# Fitting a minibinder to a polyketide cyclase

The binder covers a largely hydrophobic helical surface, with neighbouring loops and a few polar and charged side chains, on a polyketide cyclase from Comamonadaceae. All structures and binding effects here are computed, not measured.

Target sequence: MYLLASTSVVIELPRVRVFDYVTNLTNFAQWFPAVVEVTSRDNVAPATVGKQYDEIFLMPLRGRRSVGIRVIEVDPPWRIVTEGALALLRPRMEIQFQDAGLNTCKVQWRMLSRNSAPMARWTVLPLARQLMQKRADAAMRRLKKILESGQASGSRALLM

Starting minibinder, 91 residues: PNLSPEERRAARRREKAAITEMVLQLVVALFISIREDPEDVEDYARRLREGEVDDLEKLERKVRGARQFAPDSIRTITEALAVLAAFLASP

The two are predicted to dock like this:
């Protein structure tokens, strides 16, 4: 597999709360750049192996595109892995959650491509790496702000 | 069943087209992220998709001209375009 992005963030919320928000992928568009929306494709509960979603994202020359996402692995409340059905990139998203002190969670976010073909490795994947790393770094900052701002401006909402 | 030689050639053409399209999408997305004029990049990307080698060289020159704003991204784009040109020229 080819590493596209690796980033982390420390969020001042308990790990279980961070896990529940992040692993409900219908929230993904709130914190990840260029994602328009993610909707459930089935009646499976969030953070469950086999759950499927439809992700809509923007492509500059083709506008909105839809990609299927499947939950591959879950170890609640520590880890989730998903895989997307986007040709050439074949993305795999791996997220780990660790305690980082009292009421504090470290989120480790990785995106990989399951495509290792030589031509993709030398053209598509280096470009995707540059773009995805920028988006991932921004996503971590946005995720922290959303979760901690809700705590700061309305901590009762986060505690509910 | 086994692919005929014609079917293998058609699959090769589709592969070249798919890789070209994804490369162009990613290049445009990167230029948008550094606030270059996206219409110029989209025009060059469209002409590259149509298989014109001269346009690849022109796009590479445009990319190099933007180097001062995002040198790491521009280097990656330049290298990817060079490999793509070699791939498209291969049988």
């Amino acid at each position: 597999m080819y590493l596209l992005a690796s980033t982390s963030v420390v969020i001042e919320l308990p790990r279980v709360r961070v896990f529940d928000y992040v692993t409900n992928l219908t929230n993904f568009a709130q914190w990840f750049p260029a994602v328009v929306e993610v909707t459930s494709r089935d009646n499976v509960a969030p953070a469950t192996v086999g759950k499927q979603y439809d992700e809509i994202f923007l492509m500059p020359l083709r506008g909105r595109r839809s990609v299927g996402i499947r939950v591959i692995e879950v170890d609640p409340p520590w880890r989730i892995v998903t895989e997307g059905a986007l040709a050439l990139l074949r993305p795999r998203m791996e997220i780990q959650f660790q305690d980082a002190g009292l009421n504090t969670c470290k989120v480790q976010w990785r995106m990989l491509s399951r495509n290792s073909a030589p031509m993709a490795r030398w053209t598509v994947l280096p470009l995707a790496r540059q773009l995805m790393q920028k988006r991932a770094d921004a996503a971590m900052r946005r995720l922290k702000k959303i979760l901690e701002s809700g705590q700061a401006s309305g901590s009762r909402a986060l505690l509910m | 069943p086994n692919l005929s030689p014609e079917e293998r050639r058609a699959a090769r053409r589709r592969e070249k087209a798919a890789i070209t399209e994804m490369v162009l999408q990613l290049v445009v997305a990167l230029f948008i992220s550094i606030r270059e004029d996206p219409e110029d990049v989209e025009d060059y990307a469209r002409r590259l998709r149509e298989g014109e080698v001269d346009d690849l060289e022109k796009l590479e020159r445009k990319v190099r001209g933007a180097r001062q704003f995002a040198p790491d991204s521009i280097r990656t784009i330049t290298e990817a375009l060079a490999v793509l040109a070699a791939f498209l020229a291969s049988p």

The binder's first helix lies against target residues Met59 to Arg62 and Leu88, in loops, and the helical stretch from Met119 to Leu131. Its second helix also meets that stretch. Every mutation is made in the binder, on the best design so far.

## Leucine 24 to glutamine, glutamate 42 to methionine

Leu24 grazes the target's Leu61, and Glu42 rests against it. What if the first becomes polar and the second hydrophobic? Predicted binding is greatly reduced. The mutant has no reliable modelled placement, so contacts cannot tell us why.

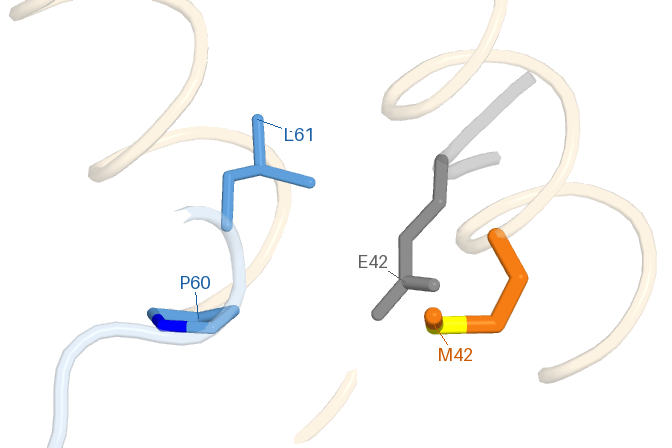
Glutamate 42 (gray) to methionine (orange), overlaid on the earlier pose, with target Pro60 and Leu61 (blue). The close-ups each come from a single predicted structure, whose polar contacts are dashed; some don't hold up in repeat predictions, and the text doesn't count them.

## Glutamate 21 to tryptophan, valine 23 to isoleucine

Glu21 forms a salt bridge with target Arg62, while Val23 touches target Thr123, Val124 and Leu127. How do larger side chains fare? Predicted affinity decreases sharply, and the pose is uncertain. Losing the charge pair could matter, as could crowding at position 23.

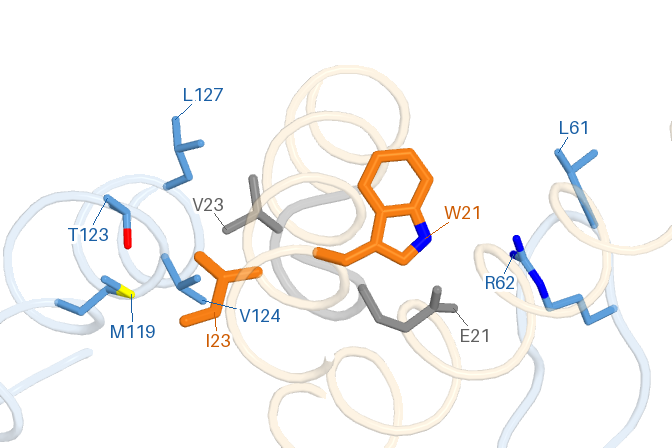
Valine 23 to isoleucine and glutamate 21 to tryptophan, with target Arg62, Thr123, Val124 and Leu127.

## Leucine 26 to alanine, isoleucine 77 to methionine

Leu26 sits against target Val124, Leu127 and Ala128, and Ile77 reaches that same leucine from the second helix. What comes of shortening one and making the other more flexible? Predicted binding is much reduced, with no dependable pose. Alanine may leave a hydrophobic gap, though methionine's share is unknown.

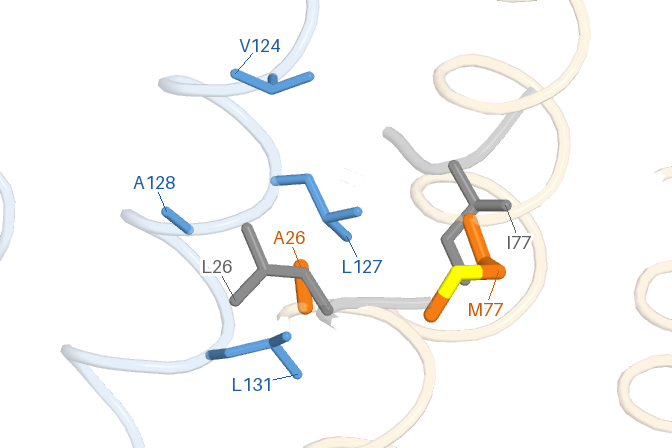
Leucine 26 to alanine and isoleucine 77 to methionine, with target Val124, Leu127, Ala128 and Leu131.

## Leucine 26 to valine

And if Leu26 alone changes, offering valine to those same three target residues? This mutant is inferior by the score, and its placement is unclear. Both shorter replacements accompany losses, suggesting that leucine's reach matters.

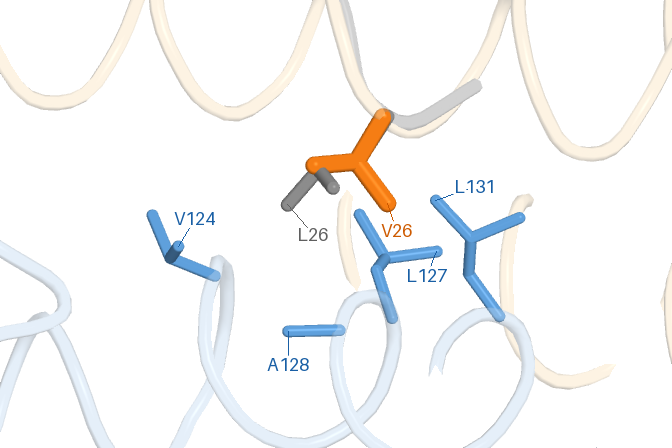
Leucine 26 to valine, with target Val124, Leu127, Ala128 and Leu131.

## Glutamate 21 to lysine, serine 33 to threonine

Glu21 pairs with target Arg62, and Ser33 only brushes target Lys134. What do a reversed charge and an extra methyl group do? Predicted affinity decreases steeply, leaving no trustworthy pose. Repulsion between lysine and arginine is plausible, but threonine may contribute too.

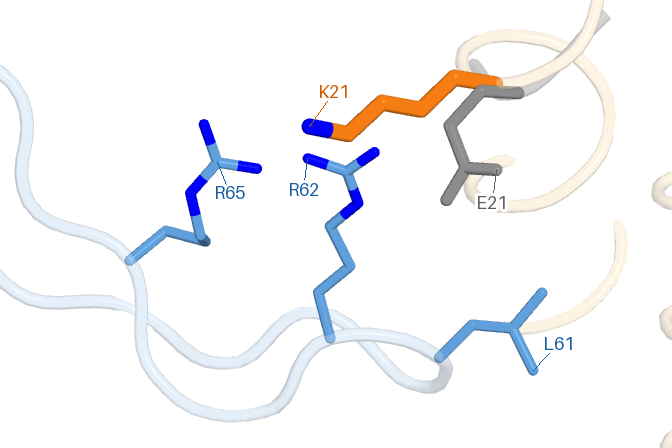
Glutamate 21 to lysine, overlaid on the earlier pose, with target Leu61, Arg62 and Arg65.

## Alanine 18 to valine, valine 23 to tyrosine

Ala18 hardly reaches target Leu88, whereas Val23 lies on target Thr123, Val124 and Leu127. How is added bulk received? The mutant is far inferior by the score and cannot be placed reliably. Tyrosine's ring might not fit against the target helix, although the two mutations are not separated.

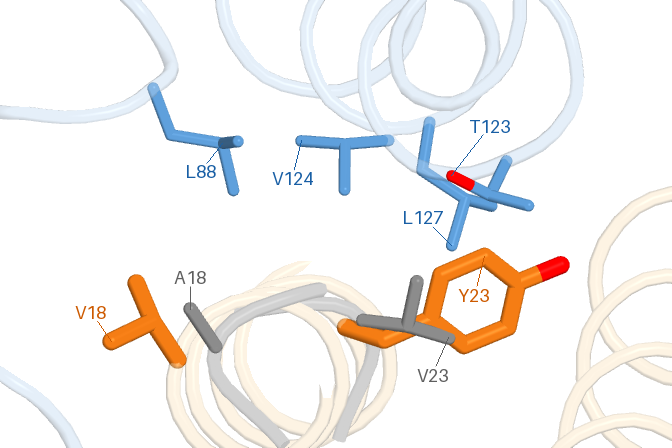
Valine 23 to tyrosine and alanine 18 to valine, with target Leu88, Thr123, Val124 and Leu127.

## Valine 23 to arginine, leucine 30 to tyrosine

Val23 and Leu30 share target Leu127, and Leu30 also meets target Gln130 and Leu131. What happens with a charge and an aromatic ring here? Predicted binding is strongly reduced, and no clear pose emerges. Either side chain may be too large or polar for this hydrophobic patch.

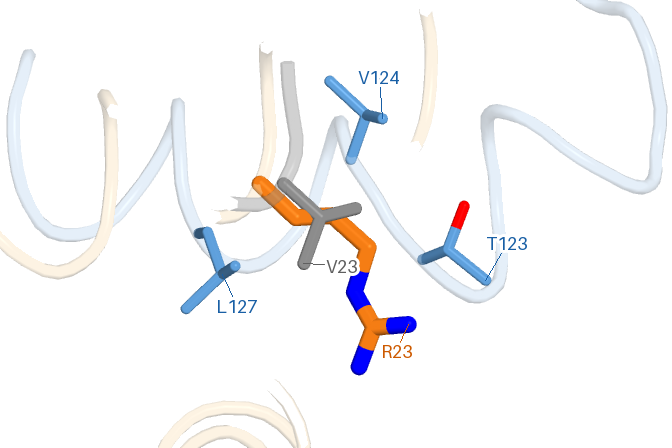
Valine 23 to arginine, with target Thr123, Val124 and Leu127.

## Valine 28 to threonine, leucine 30 to valine

Val28 covers target Pro60 and Leu61, while Leu30 spans target Leu127, Gln130 and Leu131. What if one gains a hydroxyl and the other shrinks? There is a large decrease in predicted affinity, with the pose unresolved. Both mutations could weaken hydrophobic packing. The starting design remains the best design so far.

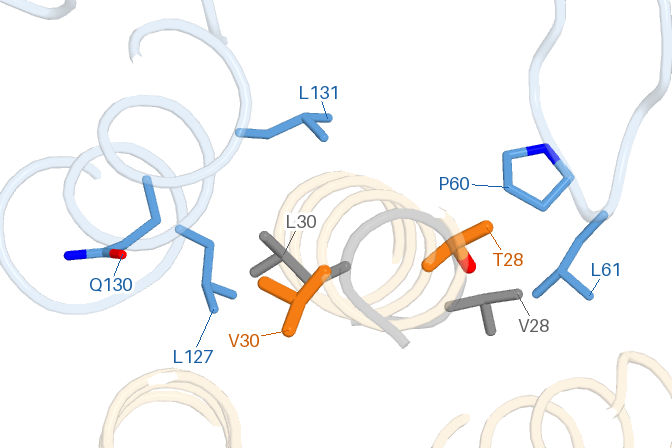
Leucine 30 to valine and valine 28 to threonine, overlaid on the earlier pose, with target Pro60, Leu61, Leu127 and Leu131.

## Glutamine 25 to glutamate, alanine 80 to valine

Gln25 touches target Met59 and Leu61, hydrogen bonding to the latter's backbone. Ala80, on the second helix, meets target Thr123 and Leu127. How do an acid and a branched side chain compare? Predicted binding is greatly improved, and both mutations are carried forward.

Glu25 keeps those contacts and adds a hydrogen bond to the backbone of target Arg62. Val80 keeps alanine's partners, while binder Thr76 and Ile77 leave target Leu127. A carboxylate can accept bonds from successive backbone NH groups, and valine may fill space better, but neither mutation can be credited alone.

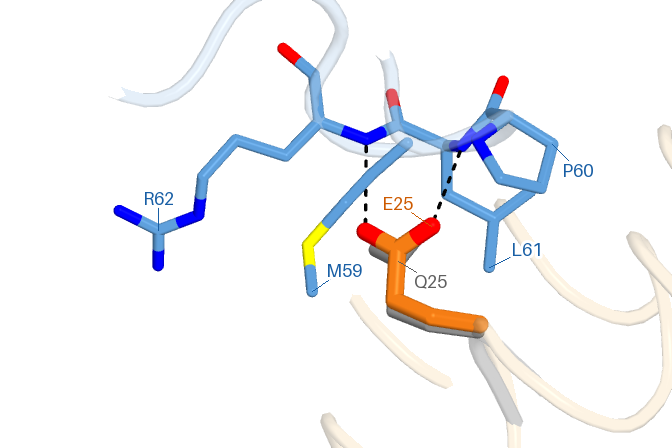
Glutamine 25 to glutamate, with target Met59, Pro60, Leu61 and Arg62.

## Aspartate 72 to asparagine

Asp72, on the second helix, just skims target Gln130. Does removing its charge matter? Predicted affinity increases, and the mutation is kept. Asn72 remains marginal, but binder Ser33 and Phe69 now contact target Lys134, and binder Asp37 forms a salt bridge with it. The benefit seems indirect, perhaps a small shift in how the binder sits.

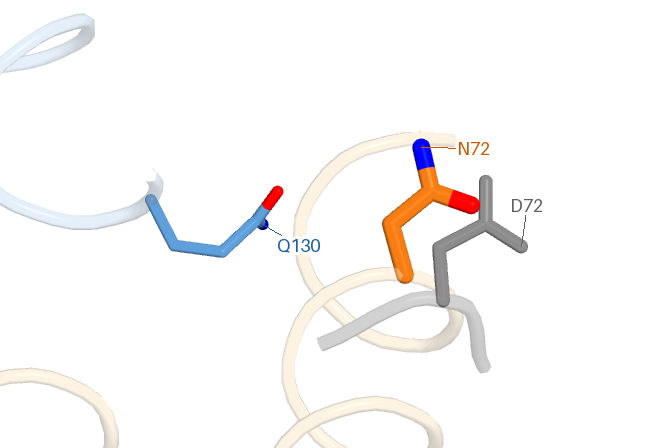
Aspartate 72 to asparagine, with target Gln130.

## Glutamate 15 to tyrosine, threonine 76 to leucine

Glu15 has no lasting target contact, and Thr76 touches target Pro126, Leu127 and Gln130. What does more hydrophobic surface bring? Predicted binding is reduced. Tyr15 reaches target Leu88 and Met119, Leu76 keeps threonine's partners, and binder Val27 loses target Leu127. These contacts do not clearly explain the decline.

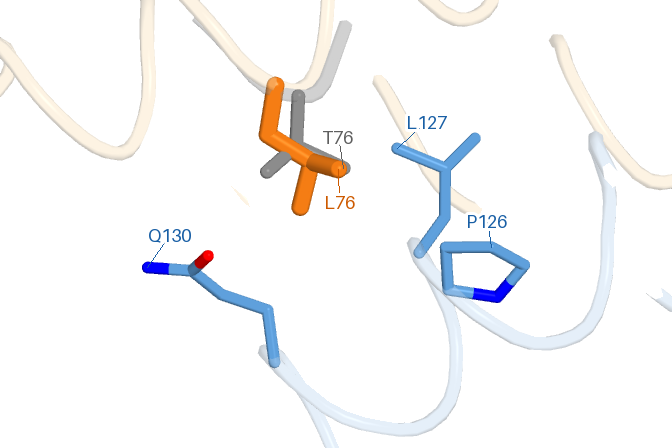
Threonine 76 to leucine, with target Pro126, Leu127 and Gln130.

## Threonine 76 to leucine, glutamate 79 to glutamine

Suppose the same mutation of Thr76, beside target Pro126, comes with neutralizing Glu79, which has no steady target partner. What then? The mutant is inferior by the score. Neither position changes its contacts, but the salt bridge from binder Asp37 to target Lys134 disappears, which may account for the loss.

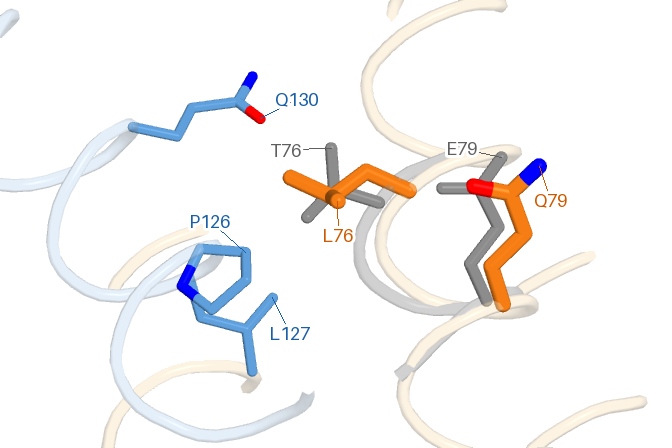
Threonine 76 to leucine and glutamate 79 to glutamine, with target Pro126, Leu127 and Gln130.

## Serine 33 to threonine

Ser33 now rests on target Lys134. What does one added methyl group do by itself? Predicted affinity decreases sharply. Thr33 still touches the lysine, but binder Asp37 and Phe69 both lose it. In this version of the binder, the branch may disturb their arrangement.

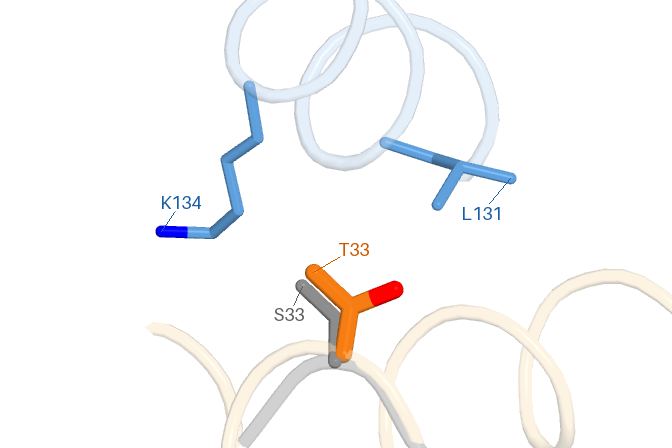
Serine 33 to threonine, with target Leu131 and Lys134.

## Proline 38 to alanine, threonine 76 to leucine

Pro38, in the first helix, makes no regular target contact, while Thr76 meets target Pro126, Leu127 and Gln130. How does this pairing fare? Predicted binding is improved, making this the best design so far.

Ala38 stays off the target, Leu76 keeps the same partners, and binder Phe69 gains target Gln130. Leu76 also appears in two inferior mutants, so its value seems to depend on context. Replacing proline might ease the helix beside binder Asp37, but that mutation is never tested alone.

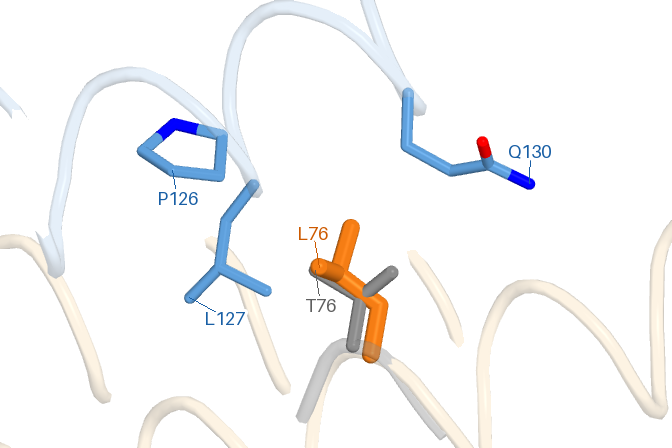
Threonine 76 to leucine, with target Pro126, Leu127 and Gln130.

## Phenylalanine 87 to valine

Phe87, on the second helix, leans on target Met119. Is its ring needed? Predicted binding is essentially unchanged, and phenylalanine stays. Val87 still touches the methionine, joined by binder Glu15 and Lys16, which may offset the smaller side chain.

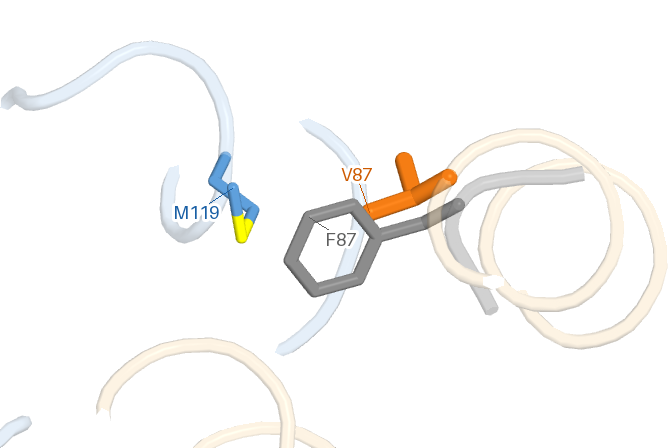
Phenylalanine 87 to valine, with target Met119.

## Glutamate 6 to alanine, leucine 30 to glutamine

Glu6 has no stable target contact, whereas Leu30 lies on target Leu127, Gln130 and Leu131. What follows from trimming one and making the other polar? Predicted affinity decreases. Gln30 hydrogen bonds to the backbone of target Leu127, but both it and binder Ala29 lose target Leu131. The new bond probably fails to repay the lost hydrophobic packing.

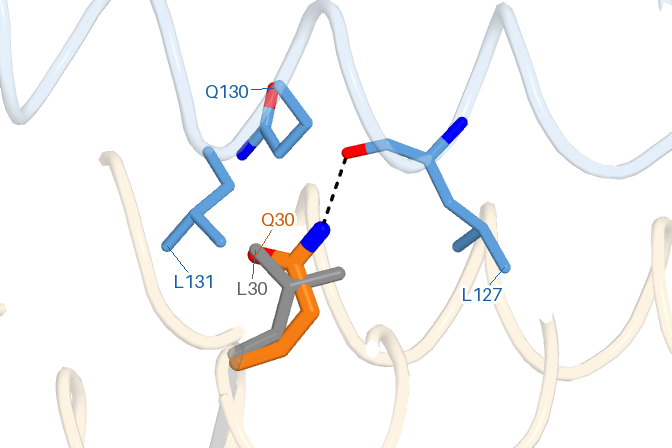
Leucine 30 to glutamine, with target Leu127, Gln130 and Leu131.

## Serine 33 to threonine, valine 80 to alanine

Ser33 contacts target Lys134, and Val80 covers target Thr123 and Leu127. What if one grows as the other shrinks? Predicted binding is about the same, and neither mutation is kept. Both positions hold their partners, while binder Leu76 loses target Pro126 and Leu127 and the backbone of binder Phe69 bonds to target Gln130. Binder Asp37 keeps its salt bridge this time, which may explain why threonine is tolerated.

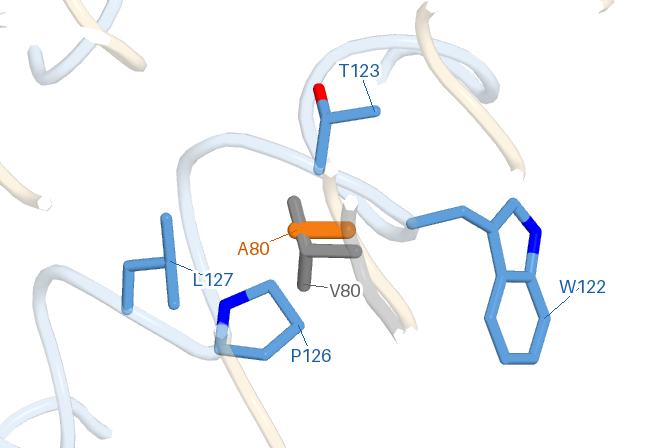
Valine 80 to alanine, with target Trp122, Thr123, Pro126 and Leu127.

## The resulting design and what the target favors

The best design overall is far superior to the start by the score, with a confidently modelled interface. It carries glutamine 25 to glutamate, proline 38 to alanine, aspartate 72 to asparagine, threonine 76 to leucine and alanine 80 to valine.

Final sequence: PNLSPEERRAARRREKAAITEMVLELVVALFISIREDAEDVEDYARRLREGEVDDLEKLERKVRGARQFAPNSIRLITEVLAVLAAFLASP

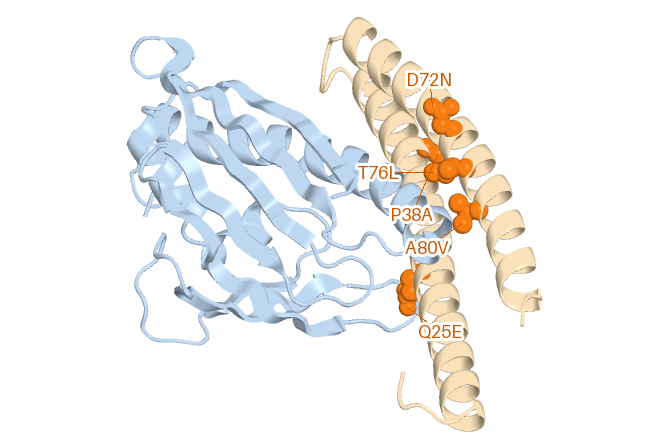
The final complex, with the target pale blue, the binder pale orange and side chains that differ from the start as orange spheres.

The predictions favor an aliphatic centre, with binder Val23, Leu26, Leu30, Leu76 and Val80 surrounding target Leu127. At the target loop from Met59 to Arg62, they favor hydrophobic binder residues at 22 and 28, alongside Glu21 for the salt bridge and Glu25 for backbone hydrogen bonds. Around target Lys134, they favor the binder's small Ser33, acidic Asp37 and aromatic Phe69, an arrangement that appears with neutral Asn72. Binder position 87 accepts phenylalanine or valine.

In the binder, the predictions discourage shortening Leu26, removing the acid at 21, enlarging Val23 or replacing Leu30, though only the first is tested in isolation. Threonine at 33 is risky, since its predicted cost depends on the rest of the design.